Substitutions in a minibinder against a polyketide cyclase

The target is a polyketide cyclase from Eubacteriales.

Target sequence: MAEIICTMEERFPAPVETVWNLVTDLDHWQWRSDLKGLTITGPDTFTEHGRDGFSTRFTITCRKANALWEFTLENENLTGTWRGEFRAVEDGTRVTFTERIQPRKWWMRLFARRYLQSQQRRYFEDLQRTLVNRAP

Starting binder sequence: NPAQNSPEYRRLLRALVRLLQRGFGFSERFSRRAVRGMVADGVLPSPEAVRRMIAILAELAAEAAEEDQ

Every structure and every effect on binding described here was predicted by computation, and none was measured.

1. L20K/R52L ranked far worse than the starting design, which stayed the template. The binder's Leu20, in helix 1, had packed against target Phe111, while its Arg52, in helix 3, had touched target Asp52 and hydrogen-bonded to that residue's backbone. The candidate could not be placed on the target with confidence. A charged lysine beside an aromatic ring is a plausible cause, but so is the loss of the arginine's hydrogen bond.

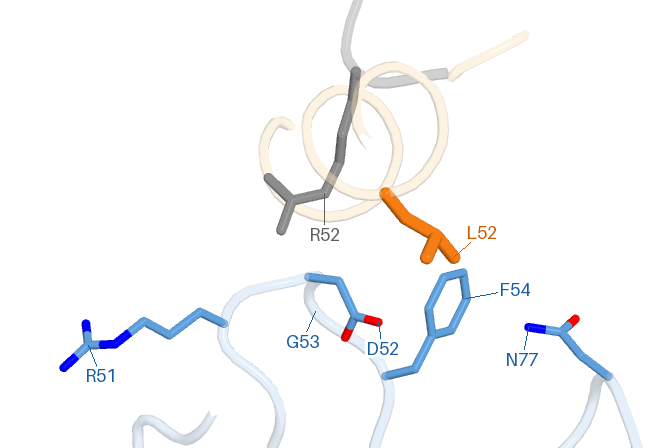
R52L near target Arg51, Asp52 and Phe54, with the candidate overlaid on the earlier pose; the old side chain is gray, the new one orange and the target's residues blue. In every panel, a dashed line is a polar contact in that particular model; the text follows the consensus of the predictions, so the two can differ.

2. F24H/F26Y/E67A was expected to enhance affinity and became the template. At the end of binder helix 1, His24 kept the old phenylalanine's contact with target Phe111 and hydrogen-bonded to target Arg114, as the backbone of binder Gly23 now did too. In the following loop, Tyr26 gave up Phe111 but still lay against target Leu110 and bonded to its backbone. Ala67, in helix 3, lost the glutamate's salt bridge to target Arg121. Rings that can both pack and hydrogen-bond may suit this partly polar edge, though the three substitutions were not tested separately.

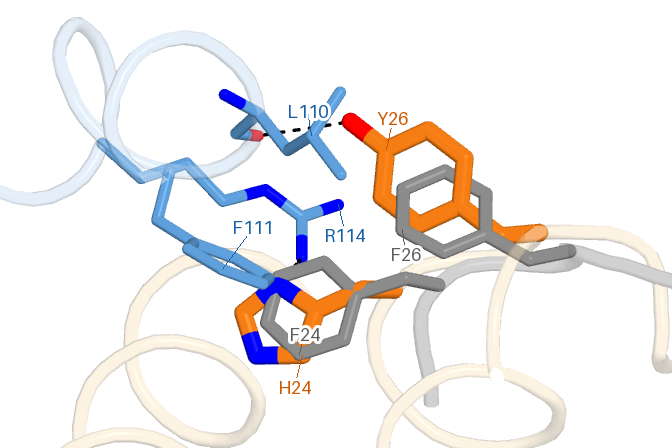
F24H/F26Y with target Leu110, Phe111 and Arg114.

3. With I56F/E63D, predicted binding was stronger, and both helix 3 substitutions were carried forward. The binder's Ile56 had made no consistent contact, whereas Phe56 reached target Tyr115. The shorter Asp63 kept the hydrogen bond to target Ser118 but lost the salt bridge to Arg121. Elsewhere, binder Asp41 regained a salt bridge to target Lys105 that it had made in the starting design. The new ring-to-ring packing is a reasonable, though unproven, explanation for the gain.

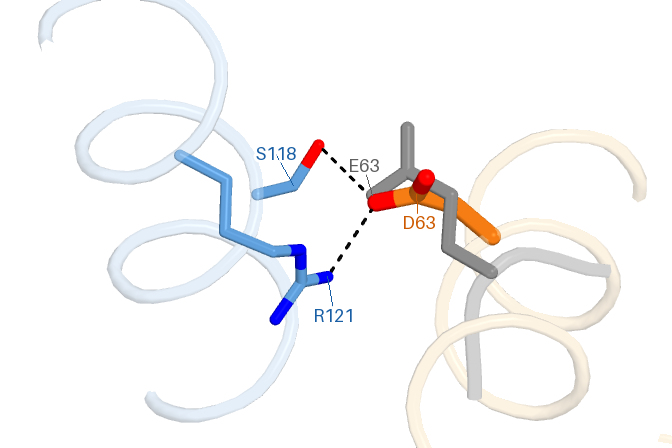
E63D with target Ser118 and Arg121.

4. H24D/A64E was computed to be strongly unfavorable. Binder Asp24 formed a salt bridge with target Arg114, and Glu64 in helix 3 merely packed against that arginine, as the alanine had. Binder positions 20, 24 and 38 all lost contact with target Phe111, and the Gly23 hydrogen bond disappeared. Although binder Phe56 picked up Phe111 and Ala34 settled against target Trp106, charge pairing apparently could not replace the original packing.

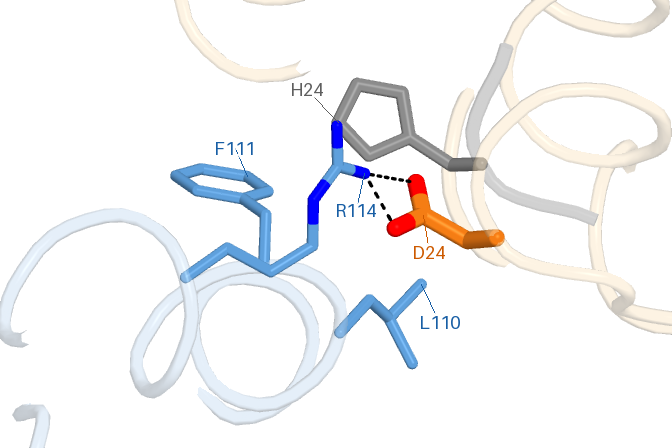
H24D with target Leu110, Phe111 and Arg114.

5. M38Q/L60F was expected to be a much weaker binder, and it had no reliable pose. In the template, Met38 of helix 2 lay against target Trp107 and Phe111, and Leu60 of helix 3 against target Arg114 and Tyr115. Glutamine would bring a polar amide between aromatic rings, and phenylalanine might be too bulky for the leucine's space. Either could have been responsible.

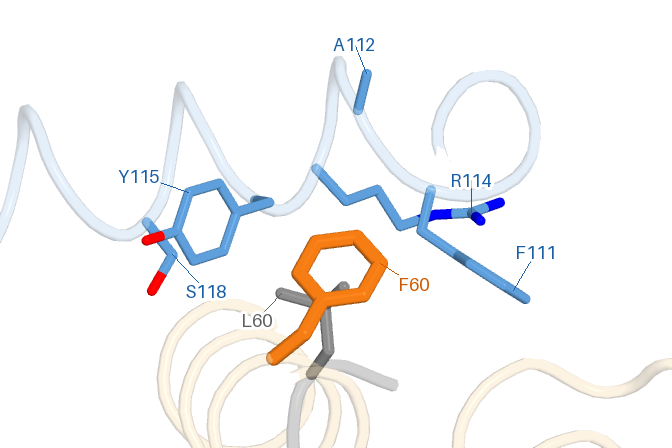
L60F with target Phe111, Arg114, Tyr115 and Ser118.

6. H24I/Y26L ranked far below the template. Binder Ile24 hydrogen-bonded to target Arg114 only through its backbone and no longer packed on Phe111. Binder Leu26 still touched target Leu110 but had no hydroxyl to offer its backbone. This suggested that hydrophobicity alone was not enough at these two positions.

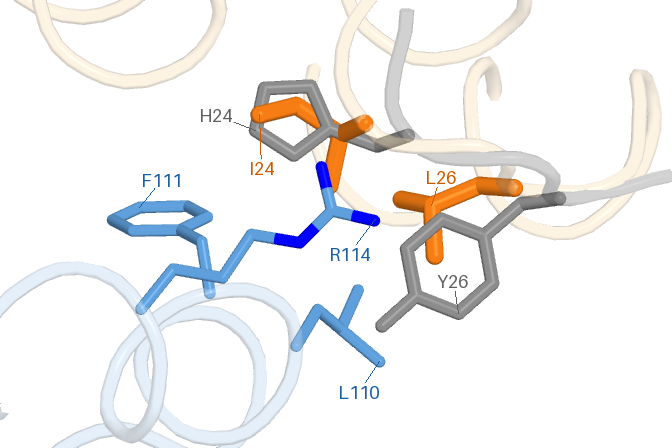
H24I/Y26L with target Leu110, Phe111 and Arg114.

7. For L20F/A34W, predicted binding was weaker. Binder Phe20 reached target Leu110 as well as Phe111. In helix 2, where Ala34 had only grazed target Trp106, Trp107 and Leu110, the tryptophan packed against all three and bonded to the Trp107 backbone. Binder Met38 and Asp41 gained contacts with Trp106, but Phe30 and Arg33 lost theirs, and Met38 left target Phe111. The larger rings seem to have displaced packing that already worked.

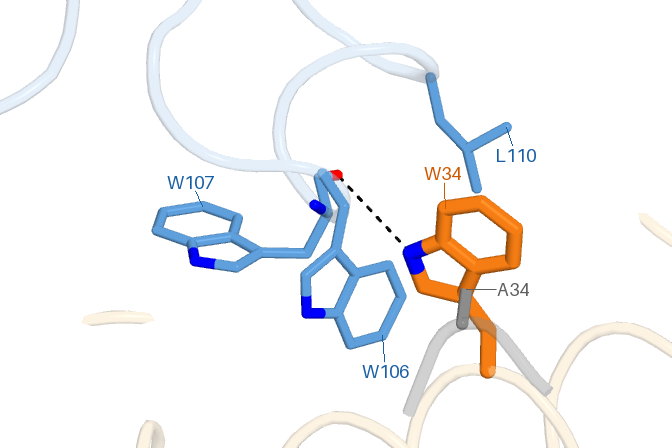
A34W with target Trp106, Trp107 and Leu110.

8. A34Y/A67S was expected to reduce affinity sharply. Binder Tyr34 contacted target Trp106, Trp107, Leu110 and Phe111 and bonded to the Trp107 backbone, while Ser67 only brushed target Arg121, on which the template's Ala67 had come to rest. Binder Tyr26 and Leu60 gained contact with Phe111, and Glu59 paired with target Arg122. However, the hydrogen bonds from binder Gly23 and Tyr26 were lost, along with Phe30's packing on Trp106. Again, a large ring at position 34 may have pushed the binder out of its fit.

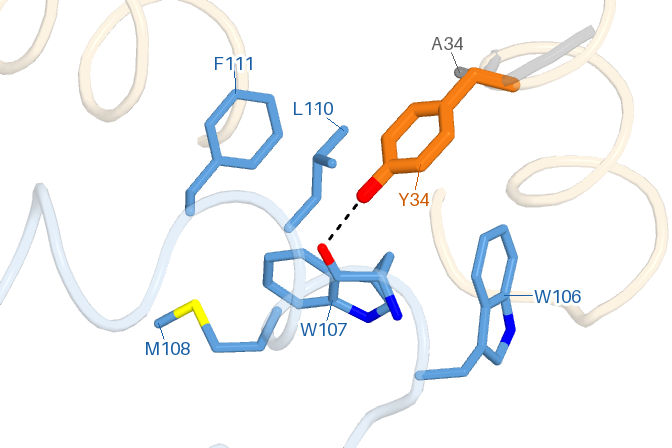
A34Y with target Trp106, Trp107, Leu110 and Phe111, with the old binder overlaid on the new pose.

9. G37V/L57M ranked much worse and gave no trustworthy complex. The binder's Gly37, in helix 2, had sat just within reach of target Trp106 and Trp107, and Leu57, in helix 3, had packed on target Phe111. A branched valine might not fit where glycine did, and it is less comfortable in a helix than most hydrophobic residues. Methionine is a mild replacement for leucine, but it could not be cleared of blame.

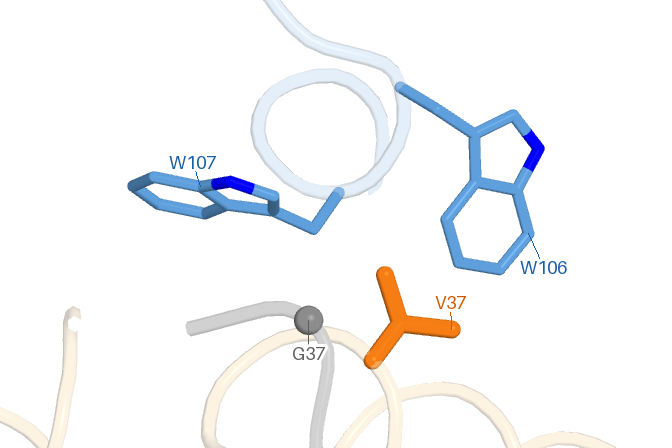
G37V with target Trp106 and Trp107.

10. Predicted binding was far weaker for F56Y/A61L, whose placement on the target was uncertain. Both positions lie in binder helix 3, where Phe56 had packed on target Tyr115 and Ala61 had made marginal contact with target Arg114. The added hydroxyl may have lacked a partner, or the leucine may have lacked room.

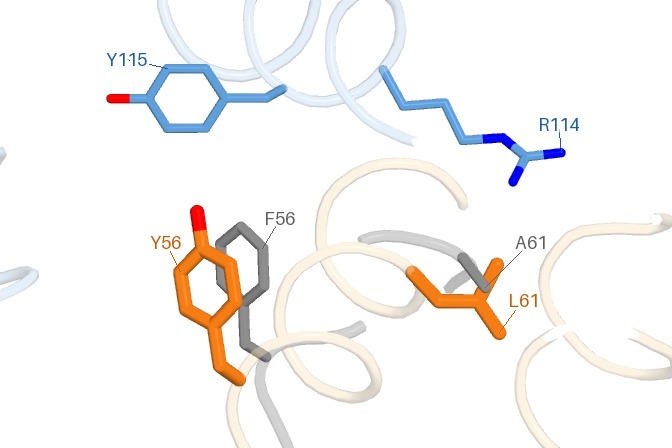
F56Y/A61L with target Arg114 and Tyr115.

11. L20V/R33A was computed to be favorable and became the new template. Binder Val20 packed on target Phe111 just as the leucine had, while Ala33 in helix 2 kept only a trace of the arginine's contact with target Trp106. Nothing new formed, so the contacts did not explain the gain. A compact hydrophobic residue at position 20 would be consistent with the poorer candidates carrying lysine or phenylalanine there, but R33A could equally have helped.

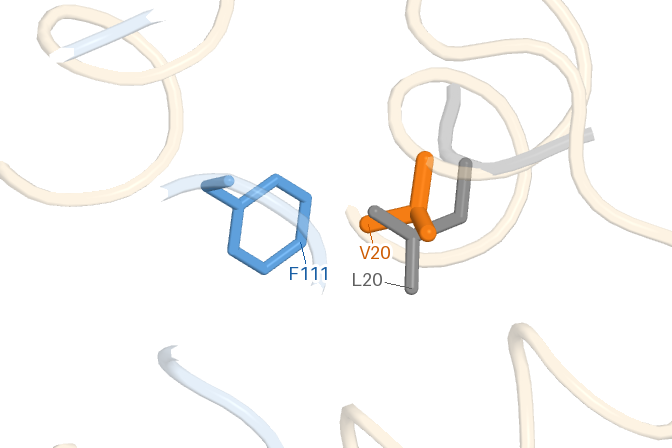
L20V with target Phe111.

12. D41Q/L57S was expected to bind far more weakly. Asp41, in binder helix 2, had formed a salt bridge with target Lys105 and a hydrogen bond to Trp107. The neutral Gln41 made neither and lay against Trp106 instead. Binder Ser57 still touched target Phe111, though with little nonpolar surface to offer. Binder Phe56 and Leu60 gained contact with that ring, Leu60 left target Arg114, and Ala34 met target Leu110. Losing the aspartate's polar contacts and losing the leucine's bulk were both likely costs.

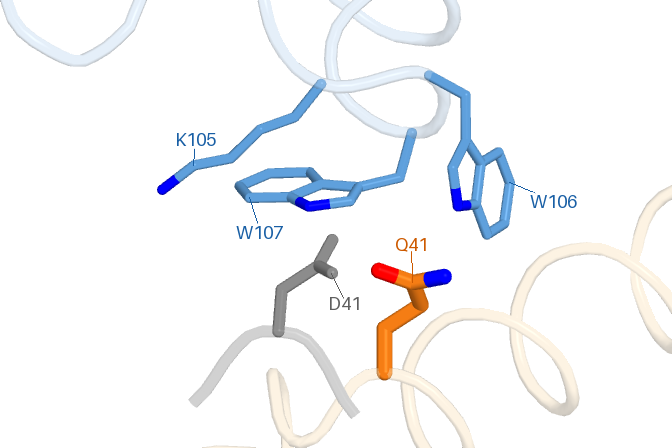
D41Q with target Lys105, Trp106 and Trp107.

13. H24R/M53W/L60F ranked far worse, with no dependable binding mode. Arginine at binder position 24 would put a positive charge beside target Arg114, the histidine's hydrogen-bond partner. Tryptophan would add considerable bulk where Met53 of helix 3 had packed on target Trp107. L60F had also appeared in candidate 5, so crowding near target Arg114 and Tyr115 was a suspect, though never an isolated one.

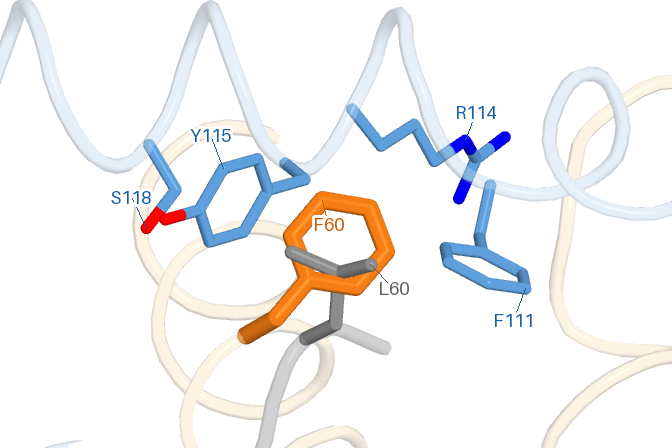
L60F with target Phe111, Arg114, Tyr115 and Ser118.

14. F30Y/A33Y/D41L, all in binder helix 2, was computed to be highly unfavorable, and no convincing pose emerged. Phe30 had packed on target Trp106 and Leu110, with Ala33 at the fringe of Trp106, so two tyrosines may have crowded that spot. Leucine at position 41 could not reproduce the aspartate's salt bridge to target Lys105 or its hydrogen bond to Trp107.

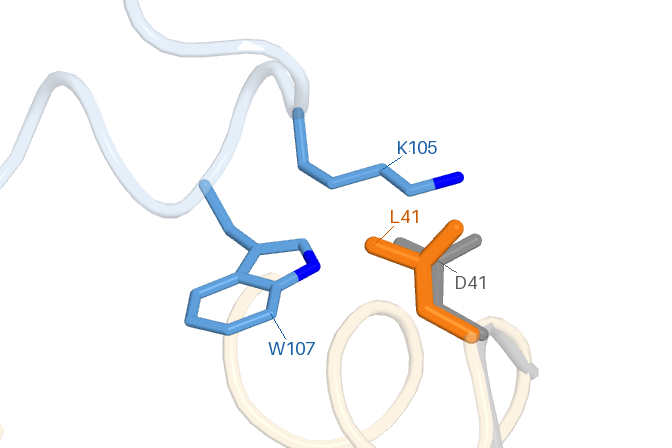
D41L with target Lys105 and Trp107, with the candidate overlaid on the earlier pose.

15. F30V/A34V left predicted binding about the same, and the template was kept. Binder Val30 lost target Trp106 and scarcely reached Leu110, while Val34 packed on Trp106, Trp107 and Phe111. Modest growth at position 34 may have offset the shrinkage one helical turn away. Unlike the large rings tried there, valine was tolerated, at least in this pairing.

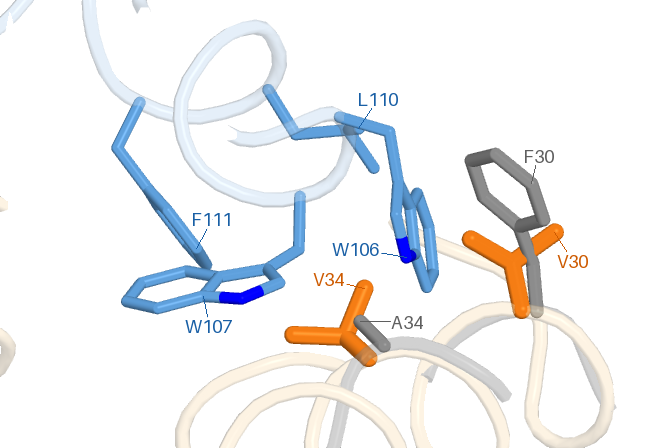
F30V/A34V with target Trp106, Trp107, Leu110 and Phe111.

16. H24W/Y26V/D41W was expected to reduce affinity. Binder Trp24 packed on target Leu110, Phe111 and Arg114 and bonded to the Leu110 backbone, but the histidine's hydrogen bond to Arg114 was gone, and Val26 hardly touched Leu110. Binder Trp41 lay against target Lys105, Trp107 and Met108 and hydrogen-bonded to Asn77, giving up the salt bridge and the bond to Trp107. Binder Ala33 gained packing on target Trp106, while Val43 lost Trp107 and Ala67 lost Arg121. Broader contact apparently did not make up for the specific interactions it replaced.

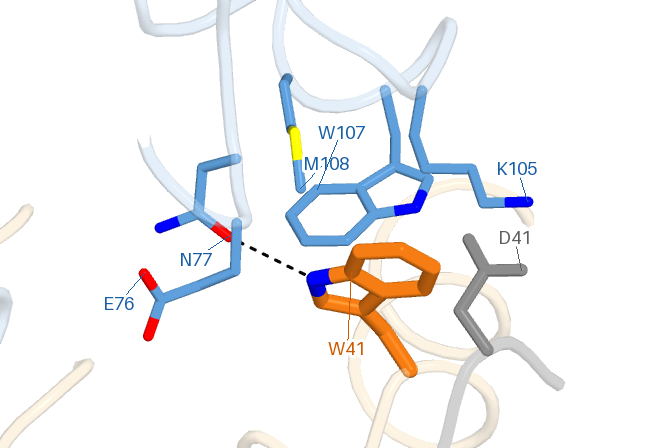
D41W with target Glu76, Asn77, Lys105, Trp107 and Met108.

The best design was candidate 11, which carried L20V/F24H/F26Y/R33A/I56F/E63D/E67A. It ranked far better than the starting design, and its interface was predicted with confidence.

Final binder sequence: NPAQNSPEYRRLLRALVRLVQRGHGYSERFSRAAVRGMVADGVLPSPEAVRRMIAFLAELAADAAEADQ

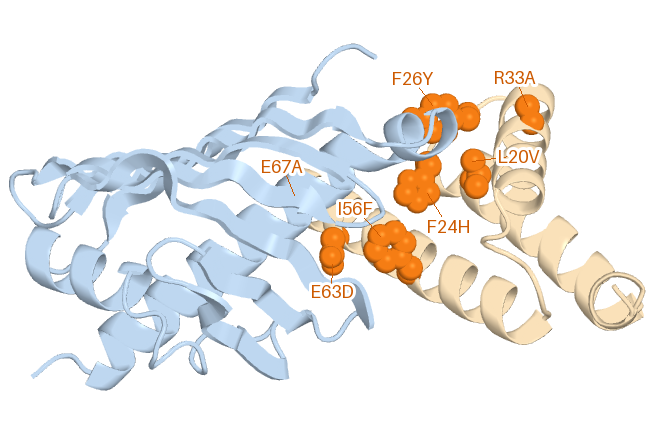
The whole final complex, with the target pale blue, the binder pale orange and the side chains that differ from the start as orange spheres.

Because substitutions always came in groups, the preferences at individual positions are inferences. The predictions favor close hydrophobic packing around the target's helical Trp106, Trp107, Leu110, Phe111 and Tyr115. On the binder, that means a compact Val20 and Leu57 against Phe111, Met38 between Phe111 and Trp107, and Val43 and Met53 on Trp107. Binder Phe56 and Leu60 cover Tyr115, and Phe30 covers Trp106 and Leu110, although the valine pair at positions 30 and 34 did about as well.

Around that patch, the predictions favor well-placed polar groups on the binder: His24 and the Gly23 backbone for target Arg114, Tyr26 for the Leu110 backbone, Asp41 for Lys105 and Trp107, and Asp63 for Ser118. Salt bridges to target Arg121 appeared dispensable, and alanine sufficed at binder positions 33 and 67. The predictions disfavor designs with large rings at binder positions 34 or 60, added bulk at 37, 53 or 61, polar residues at 20, 38 or 57, or replacements for His24, Tyr26 or Asp41. Extra contacts tended not to pay when they displaced established ones.